# Fitting a nanobody to a DinB-like domain

How can one binder satisfy charged side chains, greasy surfaces and exposed backbone at once? This site, on a DinB-like domain-containing protein from Acidobacteriota, presents all three: histidines and an aspartate sit on helices, beside loops carrying aromatic rings, prolines and an arginine. All structures and binding outcomes here come from computation, not measurement.

Target sequence: MADLLEALVQIKALAETPPRVAELLRLAPPDAWRRRPDQGVWTPVEVLAHLADAELFFGTRTRLVLTSERPFLQPFQGAVLAELAGYNSWPPAVAFERFRSRRVETLELLSSCSAAGLARVGVHPVRGETSVADLVALALAHDTDHVGQMRERLGIAVALDRGEAEAVWRR

Starting nanobody: EVQLVESGGGLVQTGGSLRLSCTASGSTFSNLELGWYRQVPGTQYELVAGITTSGETNYEDSVKGRFTISRDNAKNTLYLQMNSLKPEDTGMYYCAGLDVRYFTFSWGQGTQVTVSS

The two are predicted to dock like this:
């Protein structure tokens, strides 16, 4: 019961990420999104494009775990994909819309999960047995880290709305 | 880019012990989730043990109680202590790392462990 409640709280928190990124888009000029901080360091739009592609990965892993017995959760080569796909060439608004729409689809899927569904497991390449609830926690930590990276690299002071519970569920 | 180098493999008698080490470079070690895989040549890779960034561990059932995974973030080193070794533990052992920020997954070159009967 405590694990289920924690998972539901975290799913609600996942819904807060797209509005936080939308606010960054509103506050920062377009050229700030492509400014490279240092050699080998991702620009803000590269981080956002990574979030968008990582969301496809999260959604796919979630579907596999819900439909298969202990599926192997194939590793994602994010840095290789960033180079291959040319993330820094993406318009920031396009990267955001891809992330936002994919997150909406993932949230809709998670909202239909029972407690038994959230407890279903796959086999993570390092963590081993990993439930849908565990994937939610990992996604939330990943969101939090990358939103912080984008805000810092965009030069935005902390002024983001924390959001109320009812605001979390907007589409 | 993470680079992983294993060491400590060798030949050992049934019931013996070995300690594998894996040193990491090219990334912040504390951001890595780390694990040990093994393979008999021509077969599937098997996750033997894993350890998270916070130090939580997991083990394949056949090694529980015999193998201990650990990490030393100050030395950028991952360890696998293997006790009560059996012939079925024979294989090539690989260090694997997953960077939690960028999802970069890397393998080492492997170190051979051979357990004689």
């Amino acid at each position: 019961m405590a694990d289920l409640l924690e998972a539901l709280v975290q799913i609600k928190a996942l819904a807060e990420t797209p509005p936080r990124v939308a606010e960054l888009l509103r506050l920062a000029p377009p050229d700030a999104w492509r400014r490279r901080p240092d050699q080998g360091v991702w620009t803000p739009v590269e981080v956002l494009a990574h979030l968008a592609d990582a969301e496809l990965f999260f959604g796919t892993r979630t579907r596999l775990v819900l439909t298969s017995e202990r599926p192997f959760l194939q590793p994602f080569q994010g840095a290789v994909l960033a180079e291959l796909a040319g993330y820094n060439s993406w318009p920031p608004a396009v990267a955001f819309e891809r992330f936002r729409s994919r997150r909406v689809e993932t949230l809709e899927l998670l909202s239909s999960c029972s407690a038994a569904g959230l407890a279903r497991v796959g086999v993570h390449p390092v963590r081993g047995e990993t439930s849908v609830a565990d994937l939610v926690a990992l996604a939330l930590a990943h969101d939090t880290d990358h939103v912080g990276q984008m805000r810092e690299r965009l030069g935005i002071a902390v002024a983001l709305d924390r959001g109320e519970a009812e605001a979390v569920w907007r589409r | 880019e993470v680079q992983l180098v294993e060491s400590g493999g060798g030949l050992v008698q049934t019931g013996g012990s070995l300690r594998l080490s894996c040193t990491a470079s090219g990334s912040t070690f504390s951001n890595l989730e780390l694990g040990w895989y093994r393979q008999v040549p021509g077969t599937q890779y098997e996750l033997v043990a894993g350890i998270t960034t916070s130090g939580e561990t997991n083990y394949e059932d056949s090694v529980k109680g015999r193998f201990t995974i650990s990490r030393d973030n100050a030395k950028n080193t991952l360890y696998l202590q293997m006790n009560s070794l059996k012939p079925e533990d024979t294989g090539m052992y690989y260090c694997a790392g997953l960077d939690v920020r960028y999802f970069t997954f890397s393998w080492g070159q492997g170190t051979q462990v051979t357990v004689s009967s």

Residues are numbered sequentially along each chain, without an antibody numbering scheme. Every change is made to the nanobody's working design, the best so far, and judged against it.

## E33D and T52S

E33, in the binder's CDR1 loop, rests against target V126 and R127 and forms a salt bridge with the arginine. T52, in CDR2, also meets R127. What happens to binding when both are trimmed?

Prediction: Binding probably deteriorates sharply.

No reliable complex emerges. Aspartate keeps the charge but may not reach R127, and serine offers less packing surface. Either could be responsible.

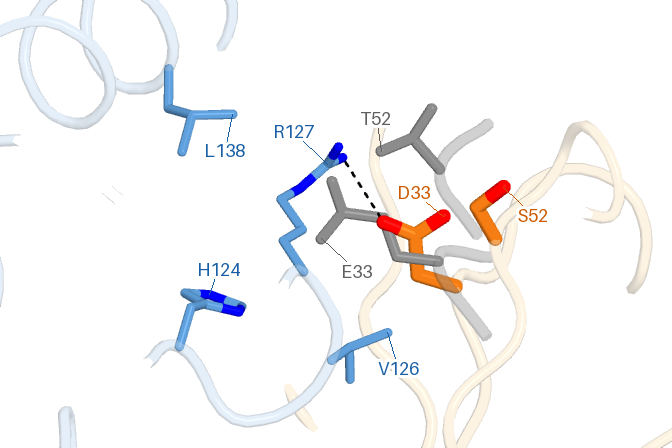
E33D and T52S near target V126 and R127, with old side chains gray, new ones orange and target residues blue. Each close-up shows one of several predicted models, with close polar atoms joined by dashes; the text goes by what most predictions agree on, which may be fewer bonds.

## G50Y and F103L

Binder G50, in CDR2, grazes target V126. F103, in CDR3, lies against target H50, A54, F76 and H142. Does a variant with tyrosine and leucine here hold on more tightly?

Prediction: Seemingly not; its grip loosens greatly.

Its placement is uncertain. A large ring may not fit where glycine sat, though this pair alone cannot separate the two changes.

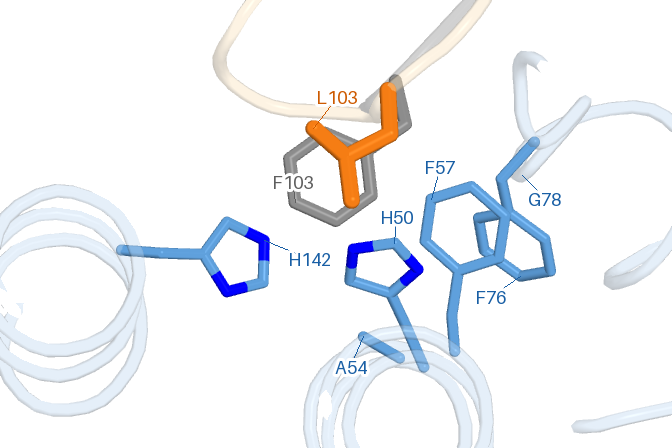
F103L, laid onto the earlier pose, among target H50, A54, F76 and H142.

## I51L

I51, in CDR2, has only marginal contact with target V126. Does its isomer leucine give the target a stronger partner?

Prediction: No, a much weaker one.

The model finds no convincing arrangement, which so slight a contact does not explain. Isoleucine's branching may help support CDR2.

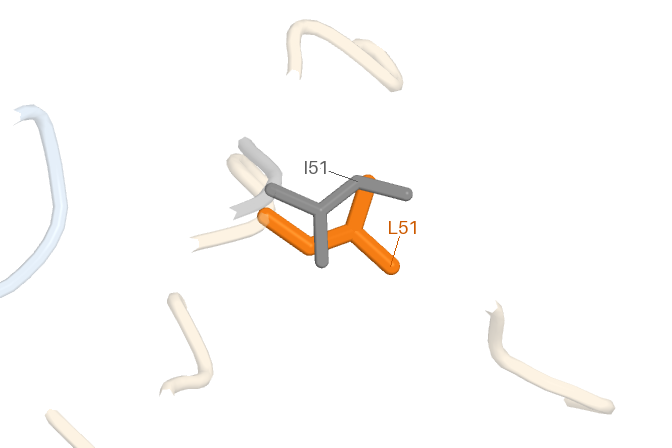
I51L, with no target residue close enough to be drawn.

## Y102K and F105V

In CDR3, Y102 leans on target W42. F105 covers target P75 and P125 while its backbone hydrogen-bonds to Q77. How does binding respond to replacing both rings?

Prediction: It probably suffers badly.

The complex cannot be modelled with confidence. Valine may be too short to span both prolines, but lysine could also contribute.

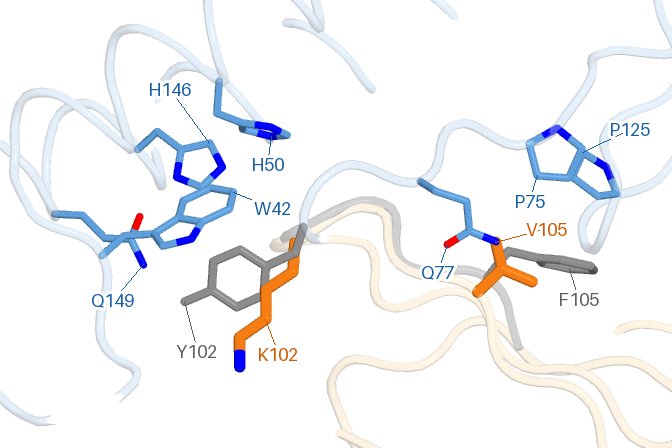
Y102K and F105V, laid onto the earlier pose, near target W42, P75, Q77 and P125.

## R101L and F103L

R101, in CDR3, forms a salt bridge with target D145, and its backbone hydrogen-bonds to H142 and H146. F103 sits against the target patch around H50 and F76. Do two leucines tighten the hold?

Prediction: Apparently not; the hold slackens drastically.

No dependable binding geometry appears. Leucine at 101 cannot pair with D145, a plausible cost.

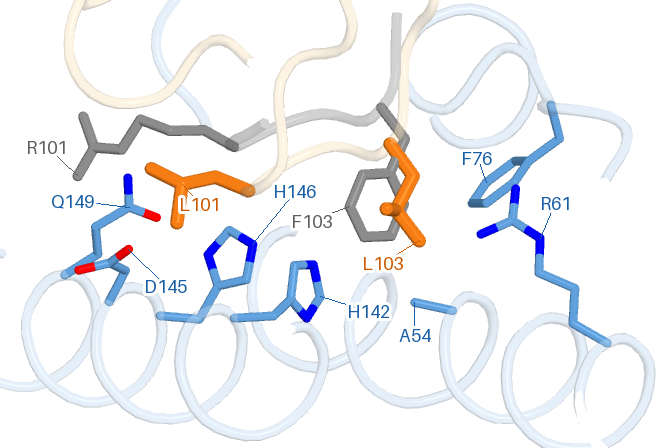
R101L and F103L near target F76, H142, D145 and H146.

## L34T and G35L

These CDR1 neighbours only brush target V126. Would threonine and leucine make a stronger partner?

Prediction: No, a far weaker one.

The docking is unresolved, and the sparse contacts give no reason. Position 34 usually faces a nanobody's core, so a polar residue there, or added bulk next door, might disturb the fold.

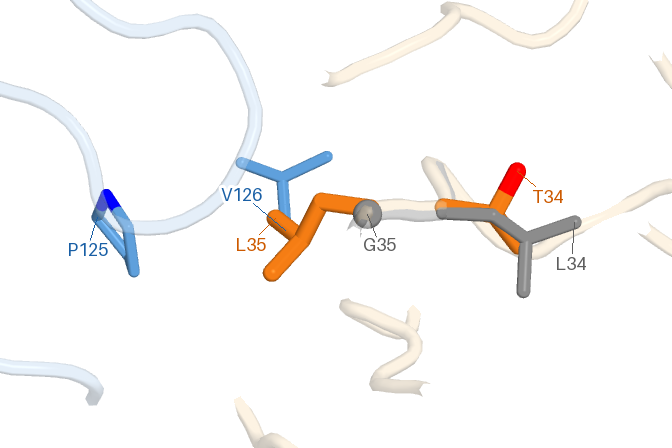
L34T and G35L, laid onto the earlier pose, beside target P125 and V126.

## G35Y and I51V

Binder G35 and I51 both sit at the edge of contact with target V126. What happens when the first grows and the second shrinks?

Prediction: Binding probably falls steeply.

The model settles on no clear complex. Both enlargements of G35 accompany large losses, suggesting limited room, although neither is isolated and I51 is itself sensitive.

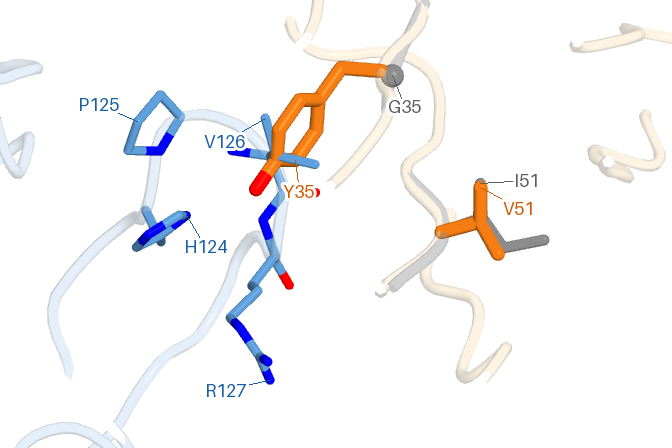
G35Y and I51V, laid onto the earlier pose, near target H124, P125, V126 and R127.

## F103L

Now F103 changes alone, giving up the ring that touches target H50, A54, F76 and H142. Does this variant hold on more tightly?

Prediction: Seemingly yes.

Leucine retains H50, F76 and H142 and loses A54. A smaller hydrophobic side chain may seat more comfortably here. This result also points to G50Y and R101L as the liabilities in the earlier pairs. F103L enters the working design.

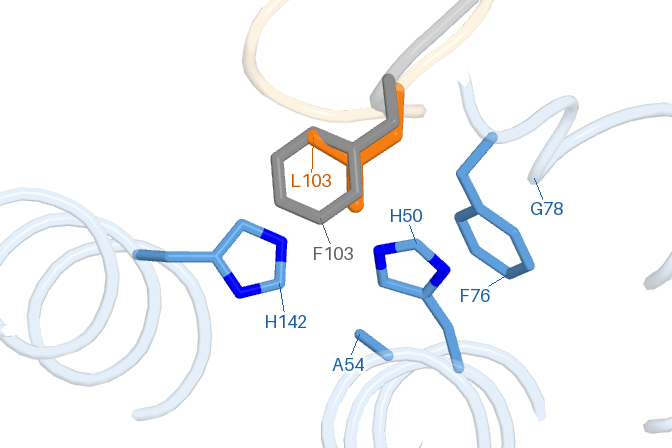
F103L among target H50, A54, F76 and H142.

## L98V

L98, near the start of CDR3, lightly touches target H124 and V126. Does valine give the target a stronger partner?

Prediction: No, a weaker one.

Valine packs against V126, so the added contact does not explain the loss. Branching close to the backbone might shift the loop's base. L98 stays.

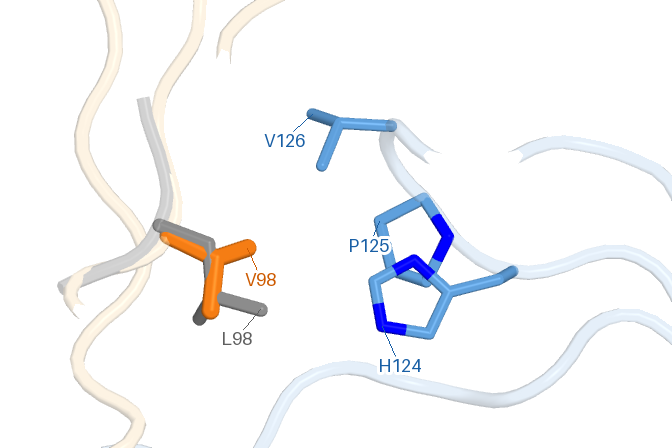
L98V beside target H124, P125 and V126.

## Y102R and F105M

Binder Y102 rests on target W42 and shares a backbone hydrogen bond with G78. F105 lies across target P75 and P125. What happens to binding with arginine and methionine in their places?

Prediction: Binding probably improves.

R102 keeps both interactions, adds packing on A79 and hydrogen-bonds to the backbone of G40. M105 preserves the proline contacts and the backbone bond to Q77. Nearby, binder R101 gains packing on D145, and T104 engages G78 and A79.

Arginine can lie against an aromatic ring while donating hydrogen bonds, which may suit this spot, but neither change is tested alone. Both are carried forward.

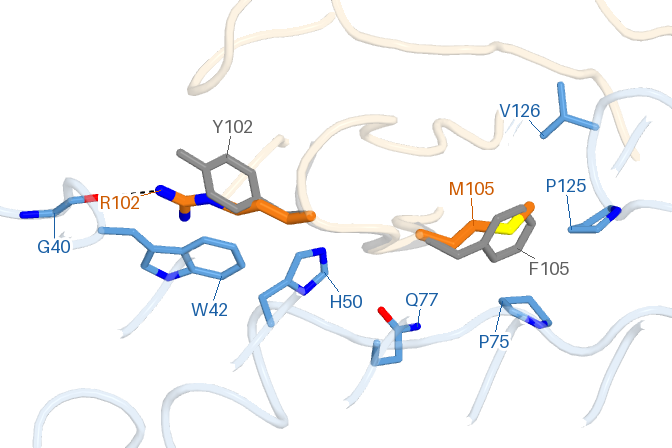
Y102R and F105M near target G40, W42, P75, Q77 and P125.

## I51Q and R102L

Binder I51 skims target V126, while R102 touches W42 and A79 and bonds to G40 and G78. Do glutamine and leucine strengthen the grip?

Prediction: Seemingly not; it loosens.

Q51 remains peripheral. L102 still packs on W42 and A79, but both hydrogen bonds disappear. Those losses may matter, as may the change at 51. Neither is kept.

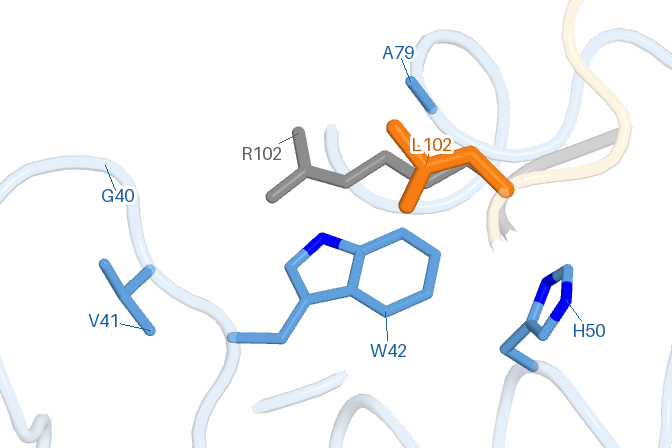
R102L near target G40, W42 and A79.

## L98V alongside R102 and M105

L98 still makes only glancing contact with target H124 and V126. With CDR3 now altered, does valine make a stronger partner?

Prediction: No, a much weaker one.

This time no trustworthy pose results. Losses in two backgrounds suggest that leucine helps shape the loop.

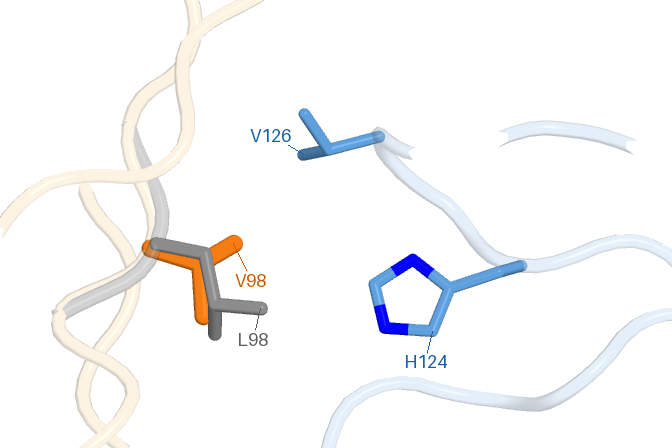
L98V, laid onto the earlier pose, beside target H124 and V126.

## E33P and L103F

Binder E33 supplies the salt bridge to target R127. L103 now nestles against target H50, F57, F76 and H142. How does binding fare with proline at 33 and phenylalanine back at 103?

Prediction: It probably worsens greatly.

The binder's position is uncertain. Proline removes the charge and constrains the backbone, while phenylalanine undoes an earlier gain, so both may contribute.

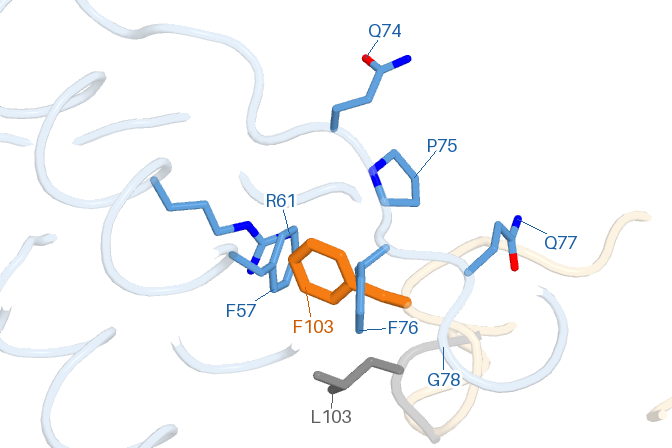
L103F, laid onto the earlier pose, near target F57, P75 and F76.

## L103F and M105L

Binder L103 occupies the patch by target H50 and F76, and M105 spans P75 and P125. Do phenylalanine and leucine hold the target more tightly?

Prediction: Apparently not; the grip weakens severely.

No credible complex forms in the model. Leucine may cover the prolines less well than methionine, but the returning ring at 103 confounds that reading.

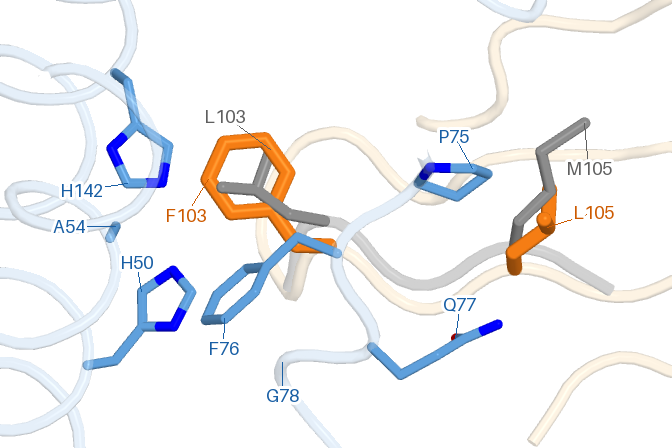
L103F and M105L, laid onto the earlier pose, near target H50, P75, F76 and H142.

## N58H

N58, in CDR2, hydrogen-bonds to the backbone of target V126 and R127 and packs against R127. Does histidine offer the target a stronger partner?

Prediction: No, a weaker one.

H58 touches R127 and G128 but loses those bonds. Binder E33 also stops packing on R127, and a new backbone bond between binder T104 and target F76 evidently fails to compensate. The ring probably cannot match the amide's bonding geometry.

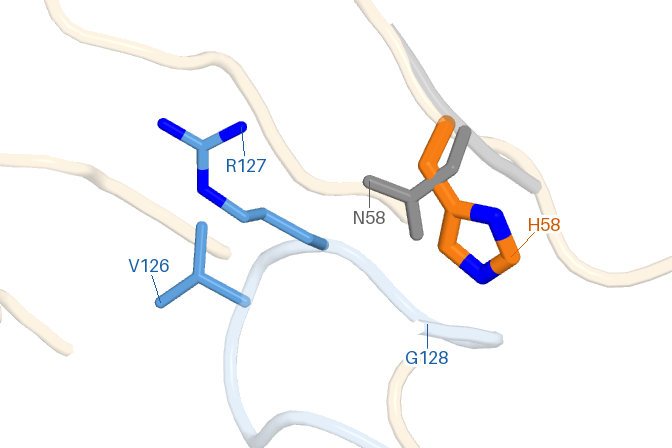
N58H beside target V126, R127 and G128.

## N58D

Aspartate has nearly the shape of N58, whose amide meets the backbone of target V126 and R127. What happens to binding with a negative charge here?

Prediction: Binding probably deteriorates sharply.

The model cannot place this variant reliably. Despite the nearby arginine, charge seems a poor substitute for an amide that can donate hydrogen bonds. N58 stays.

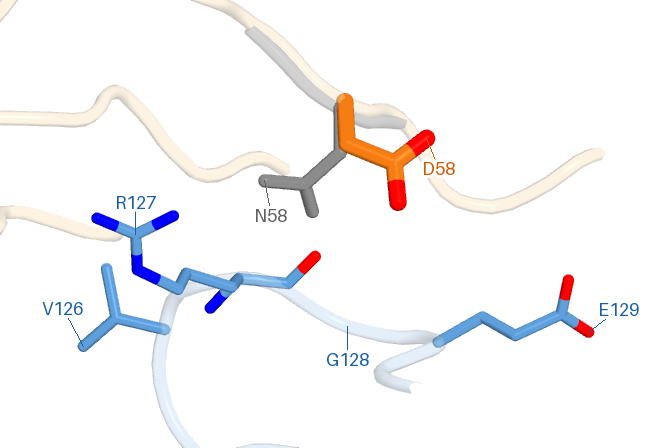
N58D, laid onto the earlier pose, near target V126, R127, G128 and E129.

## T104D and M105F

In CDR3, T104 hydrogen-bonds to the backbone of target G78 and A79 and packs on A79. M105 covers target P75 and P125. Does a variant with aspartate and the original phenylalanine hold on more tightly?

Prediction: Seemingly yes.

Both new residues retain their predecessors' contacts, while binder R102 loses its packing on A79, so the contacts do not explain the gain. A carboxylate may accept backbone hydrogen bonds more strongly, and aromatic rings stack well on proline. Both changes are kept, with neither credited alone.

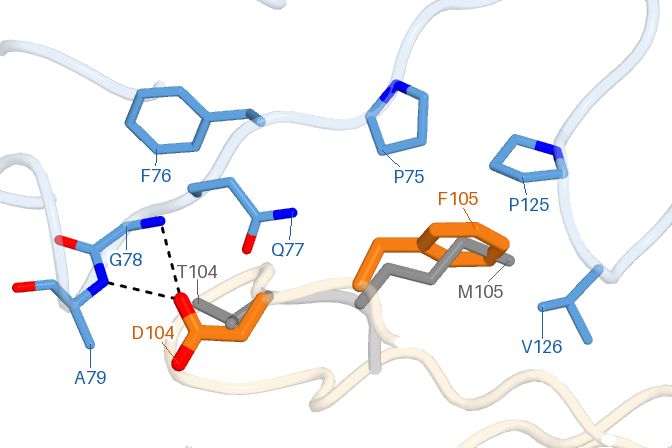
T104D and M105F near target P75, Q77, G78, A79 and P125.

## The resulting nanobody

The best design overall differs from the start by Y102R, F103L and T104D. It is predicted to bind far better, with a confidently modelled interface.

Its sequence: EVQLVESGGGLVQTGGSLRLSCTASGSTFSNLELGWYRQVPGTQYELVAGITTSGETNYEDSVKGRFTISRDNAKNTLYLQMNSLKPEDTGMYYCAGLDVRRLDFSWGQGTQVTVSS

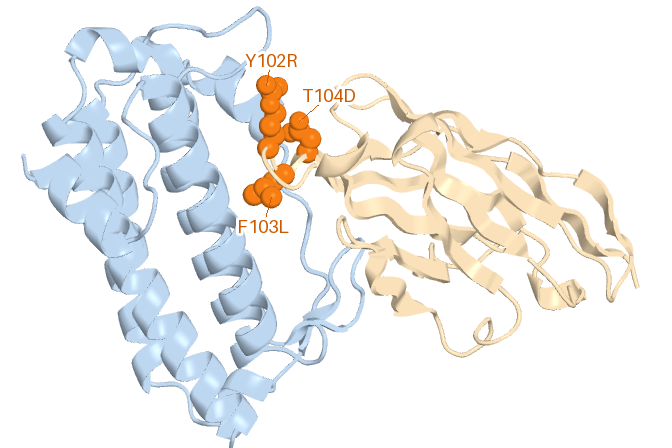
The whole final complex, with the target pale blue, the binder pale orange and side chains that differ from the start as orange spheres.

## What this target wants

The predictions favor a CDR3 that alternates polar and hydrophobic contacts. Binder R101 pairs with target D145, despite the like charge of R153 nearby, and its backbone bonds to the histidines. Position 103 prefers leucine to phenylalanine against target H50, F76 and H142. With less certainty, because they changed in pairs, 102 suits an arginine reaching W42 and G40, 104 an aspartate facing the G78 and A79 backbone, and 105 a phenylalanine or methionine across P75 and P125.

At the target loop from P125 to R127, the predictions favor retaining the salt bridge from binder E33 and the neutral amide of N58, supported by T52 and framework residues Y37 and L47.

They argue against removing the charge at binder 101, adding bulk at 50 and possibly 35, or replacing N58 with histidine or aspartate. They also favor leaving I51 and L98 alone: both scarcely meet the target, yet even conservative changes there weaken predicted binding.